# A nanobody against an RNA polymerase alpha C-terminal domain-containing protein

The target is a *Microvirga* protein containing an RNA polymerase alpha subunit C-terminal domain. The site combines loops near the start of its sequence with a neighbouring helix.

Target sequence: MPNHYQERWEGPIGGLRLPFAAWKCLQDEGIKTIDQLKAKADRLEKFVGIGPRLAHIIRQELARMEAAERQTSDEA

Starting nanobody: QVQLVESGGGLVQPRGSLRLSCAASGFISSIFFMSWYRQAPGKEREMVSTISRSGRYINYSDSVKGRFTISRDNAKNTVYLHMNSLKPEDTAVYYCNAMTRNDDPWGQGTQVTVSS

Here is the predicted structure of the unmutated complex.
Amino acid sequence: MPNHYQERWEGPIGGLRLPFAAWKCLQDEGIKTIDQLKAKADRLEKFVGIGPRLAHIIRQELARMEAAERQTSDEA
Amino acid sequence: QVQLVESGGGLVQPRGSLRLSCAASGFISSIFFMSWYRQAPGKEREMVSTISRSGRYINYSDSVKGRFTISRDNAKNTVYLHMNSLKPEDTAVYYCNAMTRNDDPWGQGTQVTVSS
């Protein structure tokens, strides 16, 4: 099966790189900020177009970003 | 804060060609993707094609693959839709949309009519 989700792109929520399909789904749900996304991170599969693979990718990217924030904060 | 203006629509015969343009102005650095949508009478608006800021991501709906080509000219902040092998089913108002940091502005639309 082709891997539709290997390529990641910048989008409206700064600091995240996601497949276009993910950005489109977030746009359709009106999610425009990192706080809005974090608030819904446990329920992503309930959105139209977000299956288990896209949900996993979004959660991985959130975790990566939070780990990077922690590293920067600890060094300051 | 981003304004989009479409142009290039018109009346064309089947198997003909048209080029649509979408010129962006305002806070264009906030744009991540630009897309073409279309809406035929009595139908829902549907996505036709999308292009990323860099031009490296390009997508087409199945109904237009192989017939339409999207491209962008970053010096002019303009995205084009090159439509070839046009069919009566392509008759619609074509809209430009931008996915930006803050909002998702739409253009006014340009009519494409493919008649026998």

The target's loops present Trp9, Glu10, Gly11 and Pro12, and its helix presents Phe20, Trp23, Lys24 and Gln27. Numbering runs sequentially along each chain, not by an antibody scheme. Nothing here is measured: all structures and outcomes are computed.

Each variant makes three nanobody changes to the current lead, initially the starting design. Changes carry forward only when a variant takes the lead.

## Ser54 to Thr, Tyr57 to Val, Arg101 to Tyr

Tyr57 in CDR2 rests against target Trp9 and Phe20, while Ser54 and Arg101 only graze the site. The thing to know about these changes is that they greatly weaken the predicted interaction. No reliable binding geometry emerges to show why.

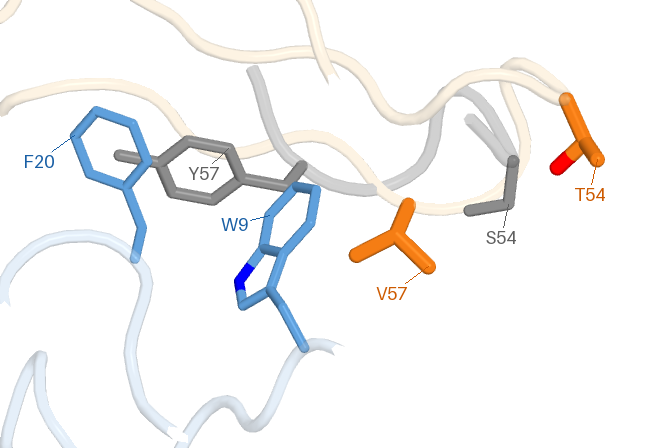
Tyr57 to Val and Ser54 to Thr (old side chains gray, new orange) with target Trp9 and Phe20 (blue). Here and below, any dashes link polar atoms that lie close in one sampled model; the discussion ignores those that don't recur across predictions.

## Arg53 to Ser, Arg56 to Gly, Asp104 to Asn

In CDR2, Arg53 forms a salt bridge with target Glu10 and Arg56 leans on target Trp9. In CDR3, Asp104 hydrogen-bonds to target Gln27. The predicted consequence is strengthened binding, and this variant becomes the current lead.

Asn104 keeps the hydrogen bond, but the salt bridge disappears and Gly56 scarcely reaches the target. Shedding three charges may lower the cost of stripping water from a largely nonpolar interface, though no single change can be credited.

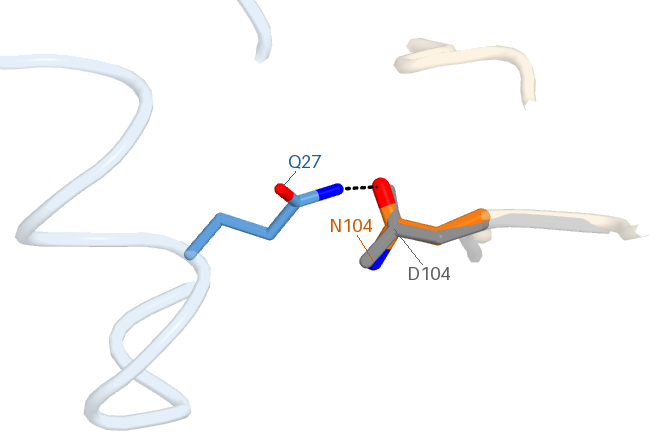
Asp104 to Asn with target Gln27.

## Phe32 to Asn, Gly56 to Arg, Asn104 to Asp

Phe32 in CDR1 covers target Glu10, Gly11 and Pro12; the other changes restore starting residues. Predicted affinity declines steeply from the current lead, with no dependable placement. Since the starting design accommodates Arg56 and Asp104, losing the phenyl ring is the likeliest cause.

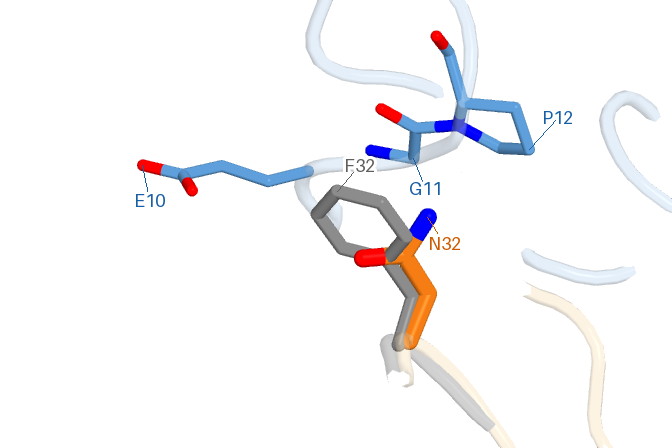
Phe32 to Asn, overlaid on the lead's pose, with target Glu10, Gly11 and Pro12.

## Phe32 to Tyr, Phe33 to Met, Asn104 to Met

Next to Phe32, Phe33 nestles among target Trp9, Phe20 and Trp23, while Asn104 holds target Gln27. These changes greatly weaken the modelled interaction and leave its geometry uncertain. Flexible methionine may substitute poorly for a flat ring among aromatics.

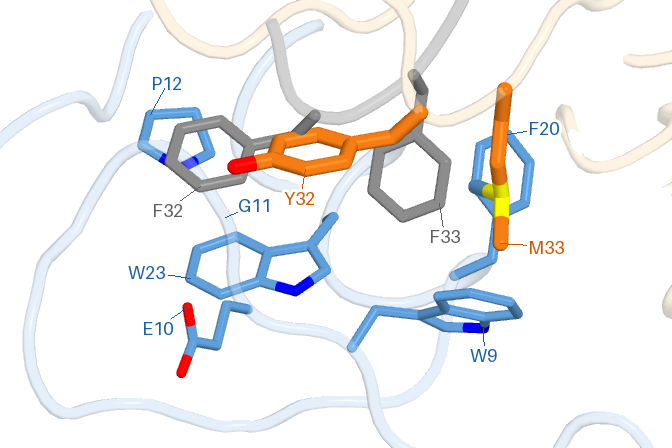
Phe33 to Met and Phe32 to Tyr with target Trp9, Pro12, Phe20 and Trp23.

## Phe32 to Ser, Arg101 to Asn, Asn104 to His

Phe32 covers target Pro12, Arg101 brushes it, and Asn104 bonds to target Gln27. The computed consequence is much weaker binding, without a credible pose. Serine probably offers too little nonpolar surface to the loop.

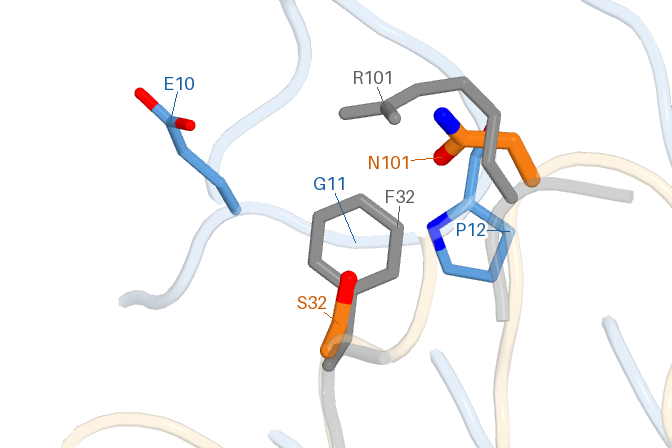
Phe32 to Ser and Arg101 to Asn with target Glu10, Gly11 and Pro12.

## Phe32 to Lys, Thr50 to Met, Asn59 to Val

Phe32 lies along the target's loop; Thr50 presses on target Phe20, which Asn59 skims. Expected affinity falls far below the current lead's. The complex is unresolved, but lysine lacks a flat packing face and methionine could crowd the helix.

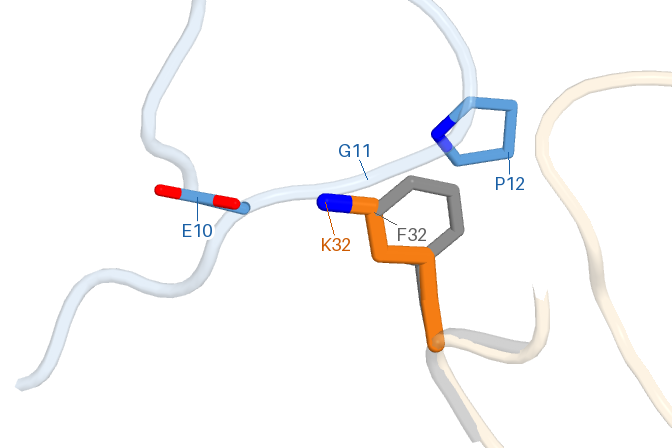
Phe32 to Lys, overlaid on the lead's pose, with target Glu10, Gly11 and Pro12.

## Phe33 to Tyr, Tyr57 to Phe, Thr100 to Ile

Both aromatics contact target Trp9 and Phe20, and Thr100 grazes target Pro12. The point to note is a far weaker predicted interaction, with no settled geometry. A hydroxyl at position 33 may be costly to bury among the target's rings.

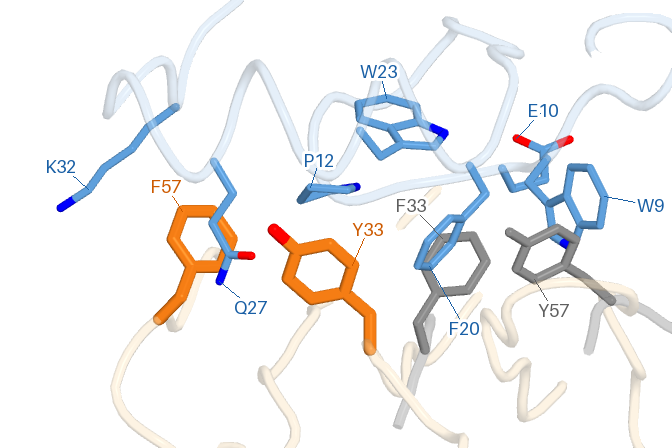
Phe33 to Tyr and Tyr57 to Phe with target Trp9, Phe20 and Trp23.

## Phe32 to Asn, Gly56 to Arg, Asn104 to Ser

Phe32 meets the target's loop, Gly56 skims target Trp9, and Asn104 engages target Gln27. The modelled consequence is greatly weakened binding and no trustworthy pose. Smaller side chains at 32 and 104 may release loop and helix together.

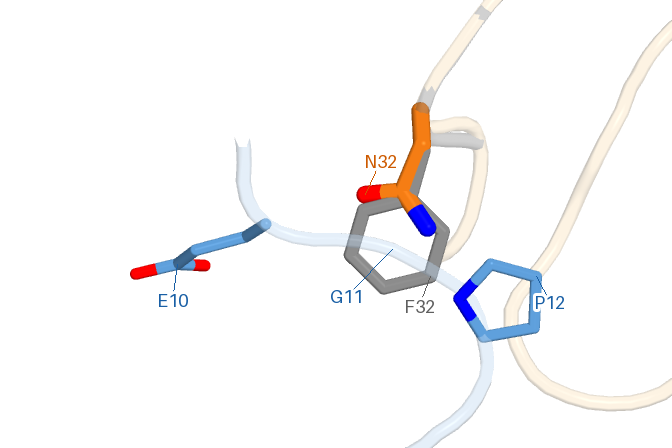
Phe32 to Asn, overlaid on the lead's pose, beside target Glu10, Gly11 and Pro12.

## Phe32 to Tyr, Phe33 to Trp, Ser52 to Asn

The phenylalanines span the target's loop and aromatic cluster, while Ser52 brushes target Trp9. Computed affinity drops sharply from the current lead, and placement is unreliable. Both positions remain aromatic, so exact ring shape may matter.

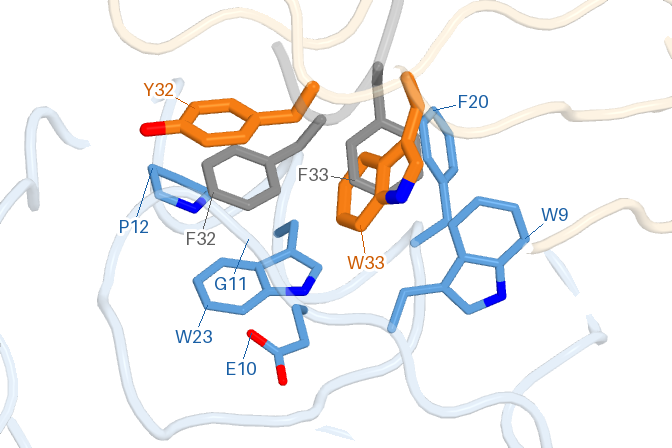
Phe33 to Trp and Phe32 to Tyr with target Trp9, Pro12, Phe20 and Trp23.

## Gly56 to Leu, Tyr57 to His, Thr100 to Gln

Tyr57 bridges target Trp9 and Phe20; Gly56 and Thr100 make glancing contacts. Together, the changes severely weaken the predicted interaction.

Leu56 and His57 lie against target Trp9, and Gln100 gains a backbone hydrogen bond to target Gln27. However, nanobody positions 47 and 57 lose target Phe20, and Asn104 loses its packing. These losses on the helix plausibly outweigh the gains.

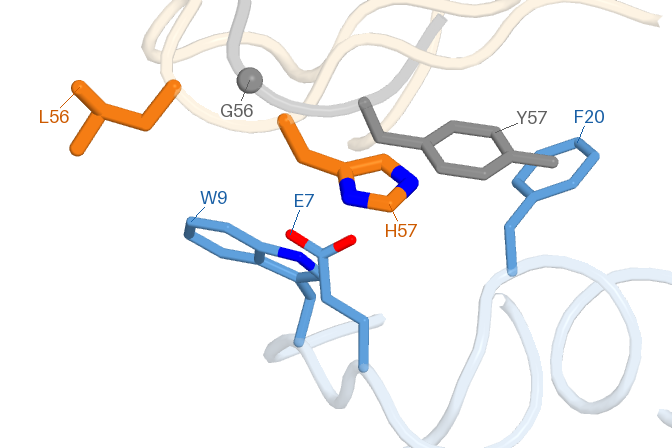
Tyr57 to His and Gly56 to Leu with target Glu7, Trp9 and Phe20.

## Phe32 to Tyr, Gly56 to Arg, Asn104 to Met

Phe32 rests on the target's loop, Gly56 borders target Trp9, and Asn104 bonds to target Gln27. The expected consequence is far weaker binding, with no clear arrangement. Methionine cannot reproduce the amide's hydrogen bond, which may contribute.

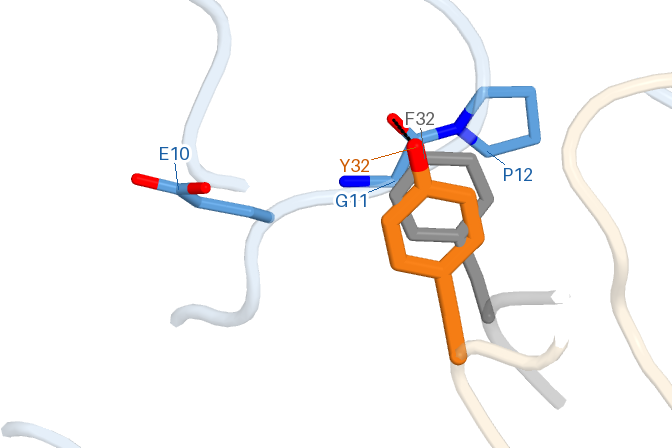
Phe32 to Tyr with target Glu10, Gly11 and Pro12.

## Tyr57 to Asn, Thr100 to Val, Arg101 to Ser

Tyr57 contacts target Trp9 and Phe20; the two CDR3 residues skim target Pro12. Predicted affinity shows a large decline from the current lead.

The nanobody shifts, with Thr50, Ser52 and Asn57 against target Trp9. Phe32 loses target Glu10 and Asn104 loses its hydrogen bond, suggesting that the movement disrupts distant contacts.

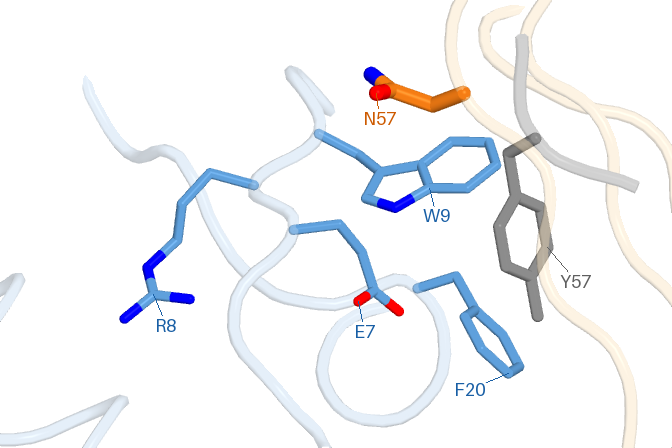
Tyr57 to Asn with target Glu7, Arg8, Trp9 and Phe20.

## Tyr57 to Val, Thr100 to Val, Arg101 to Val

The same three residues, facing target Trp9, Phe20 and Pro12, now all become valine. This greatly weakens the computed interaction. Without a dependable pose, contacts cannot explain the result.

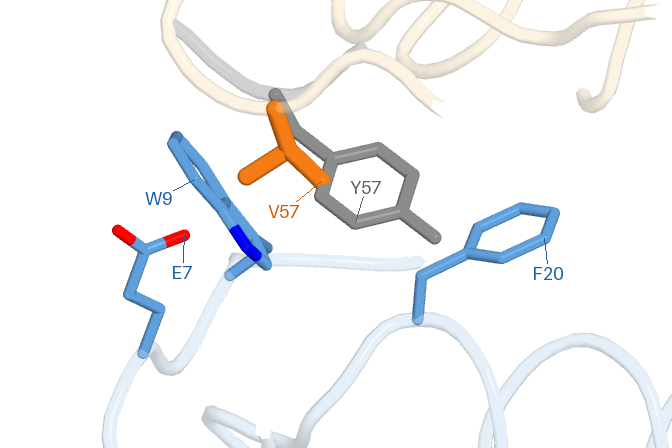
Tyr57 to Val, overlaid on the lead's pose, with target Glu7, Trp9 and Phe20.

## Thr50 to Ser, Gly56 to Leu, Tyr57 to Gln

Thr50 and Tyr57 share target Phe20, and Gly56 grazes target Trp9. The predicted consequence is much weaker binding, with uncertain geometry. Reduced cover over target Phe20 is one possible reason.

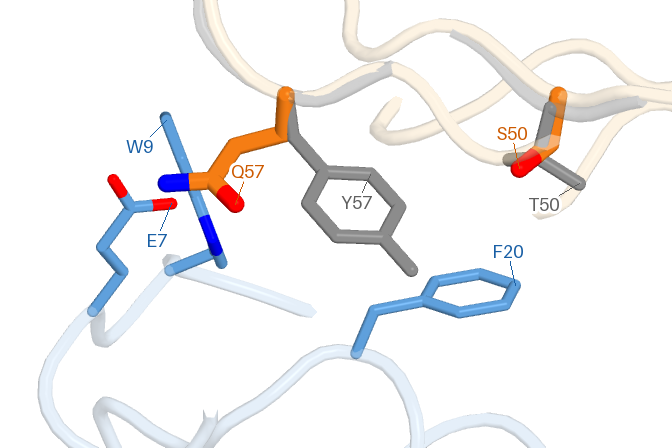
Tyr57 to Gln and Thr50 to Ser, overlaid on the lead's pose, with target Trp9 and Phe20.

## Phe32 to His, Gly56 to Tyr, Arg101 to Val

Phe32 spans target Glu10 through Pro12; Gly56 and Arg101 touch the site lightly. Modelled affinity falls far short of the current lead's.

His32 hydrogen-bonds to the backbone of target Gly11 but loses target Glu10. Tyr56 meets target Trp9, while nanobody Met47 leaves target Lys24. The new bond may not repay the burial of a polar ring.

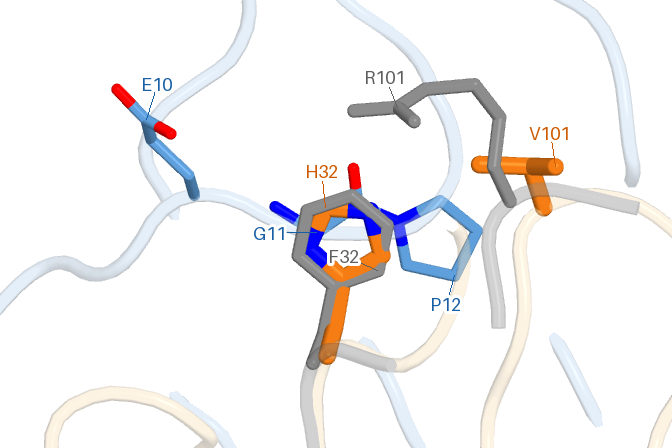
Phe32 to His and Arg101 to Val with target Glu10, Gly11 and Pro12.

## Gly56 to Ser, Asn59 to Tyr, Asn104 to Arg

Gly56 skims target Trp9, Asn59 skims target Phe20, and Asn104 bonds to target Gln27. The thing to know is that the predicted interaction weakens greatly.

Ser56 and Tyr59 settle against target Trp9 and His4, respectively. Arg104 trades the hydrogen bond for a salt bridge with target Asp28. That exchange may be unfavorable, although the contacts, mostly gains, explain the drop poorly.

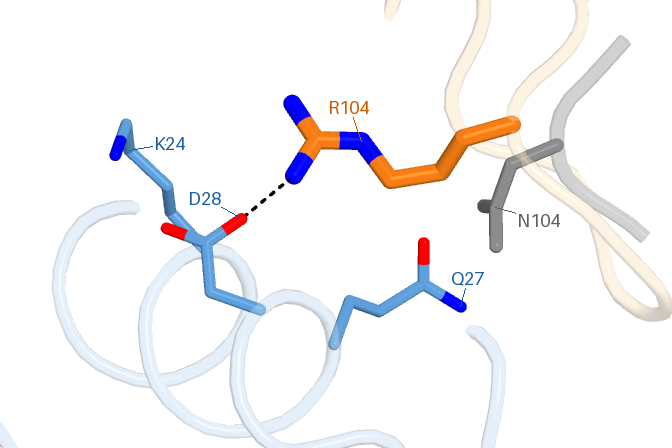
Asn104 to Arg with target Lys24, Gln27 and Asp28.

## Thr50 to Gln, Tyr57 to Phe, Arg101 to Lys

Thr50 and Tyr57 lean on target Phe20, and Arg101 brushes target Pro12. The computed consequence is sharply weakened binding, with no convincing placement. Glutamine may be too long for threonine's space.

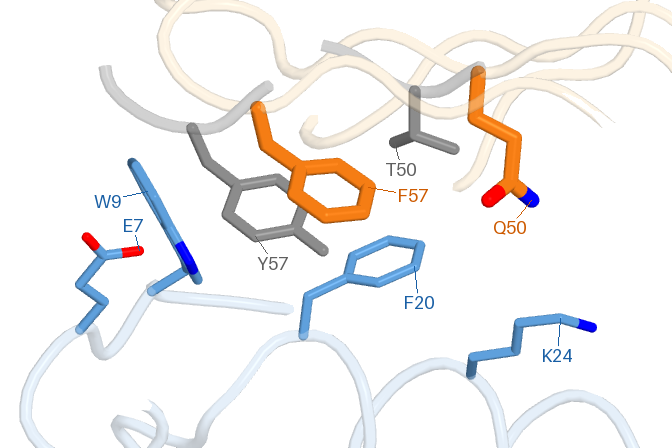
Tyr57 to Phe and Thr50 to Gln with target Trp9, Phe20 and Lys24.

## Phe32 to Asn, Tyr57 to Gln, Arg101 to Ile

Phe32 covers the target loop that Arg101 grazes, while Tyr57 meets target Trp9 and Phe20. Expected affinity declines heavily from the current lead, and the pose is undetermined. The missing Phe32 ring is again a suspect.

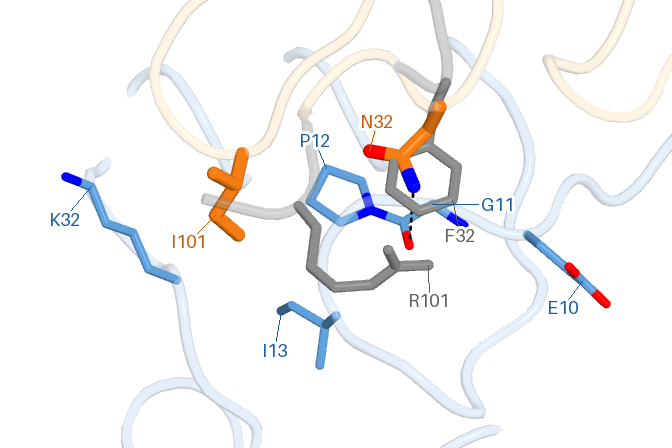
Phe32 to Asn and Arg101 to Ile with target Glu10, Gly11 and Pro12.

## Met34 to Val, Tyr57 to Ile, Asn59 to Tyr

Met34 in CDR1 has no lasting target contact. Tyr57 rests on target Trp9 and Phe20, and Asn59 skims the latter. These changes strengthen the predicted interaction, and the variant becomes the current lead.

Neither Val34 nor Ile57 steadily touches the target, and Tyr59 only brushes target His4. Instead, nanobody Ile58 now meets target Trp9 and Phe20, and Ser52 joins it on the tryptophan. CDR2 appears to resettle so that unchanged neighbours take over the packing, though the responsible change is unknown.

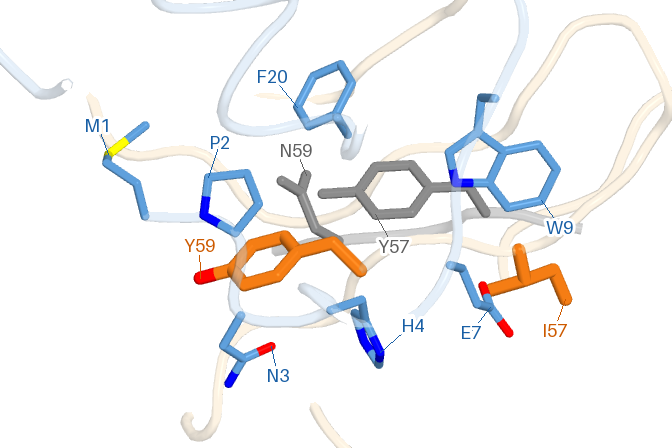
Tyr57 to Ile and Asn59 to Tyr with target His4, Trp9 and Phe20.

## What the predictions favor

The best design carries Met34 to Val, Arg53 to Ser, Arg56 to Gly, Tyr57 to Ile, Asn59 to Tyr and Asp104 to Asn. It is predicted to be far better than the start, with moderate confidence in its interface.

Final nanobody: QVQLVESGGGLVQPRGSLRLSCAASGFISSIFFVSWYRQAPGKEREMVSTISSSGGIIYYSDSVKGRFTISRDNAKNTVYLHMNSLKPEDTAVYYCNAMTRNDNPWGQGTQVTVSS

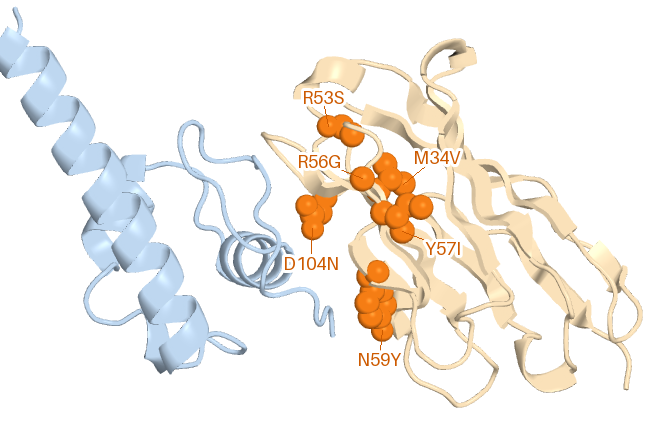
The final complex, with the target pale blue, the nanobody pale orange and side chains differing from the start as orange spheres.

The predictions favor a nonpolar centre. Phe32 covers target Gly11 and Pro12, and Phe33 sits among target Trp9, Phe20 and Trp23. Nanobody Met47, Thr50, Ser52 and Ile58 add packing around that cluster, while Met99 reaches from target Pro12 to the helix. Hydrogen bonds complete the interface: Asn104 with target Gln27, Arg101 with the backbone of target Pro12, and a backbone bond from Asn102 to target Lys32.

Because changes always come in groups, preferences at single positions remain inferences. They point to phenylalanine at 32 and 33, compact threonine at 50, small uncharged residues at 53 and 56, and a neutral amide at 104. Position 57 need not be aromatic when a neighbour covers target Trp9 and Phe20. The predictions discourage replacing either phenylalanine, even with another aromatic, and giving up packing on target Phe20 or the bond to target Gln27 for new contacts elsewhere.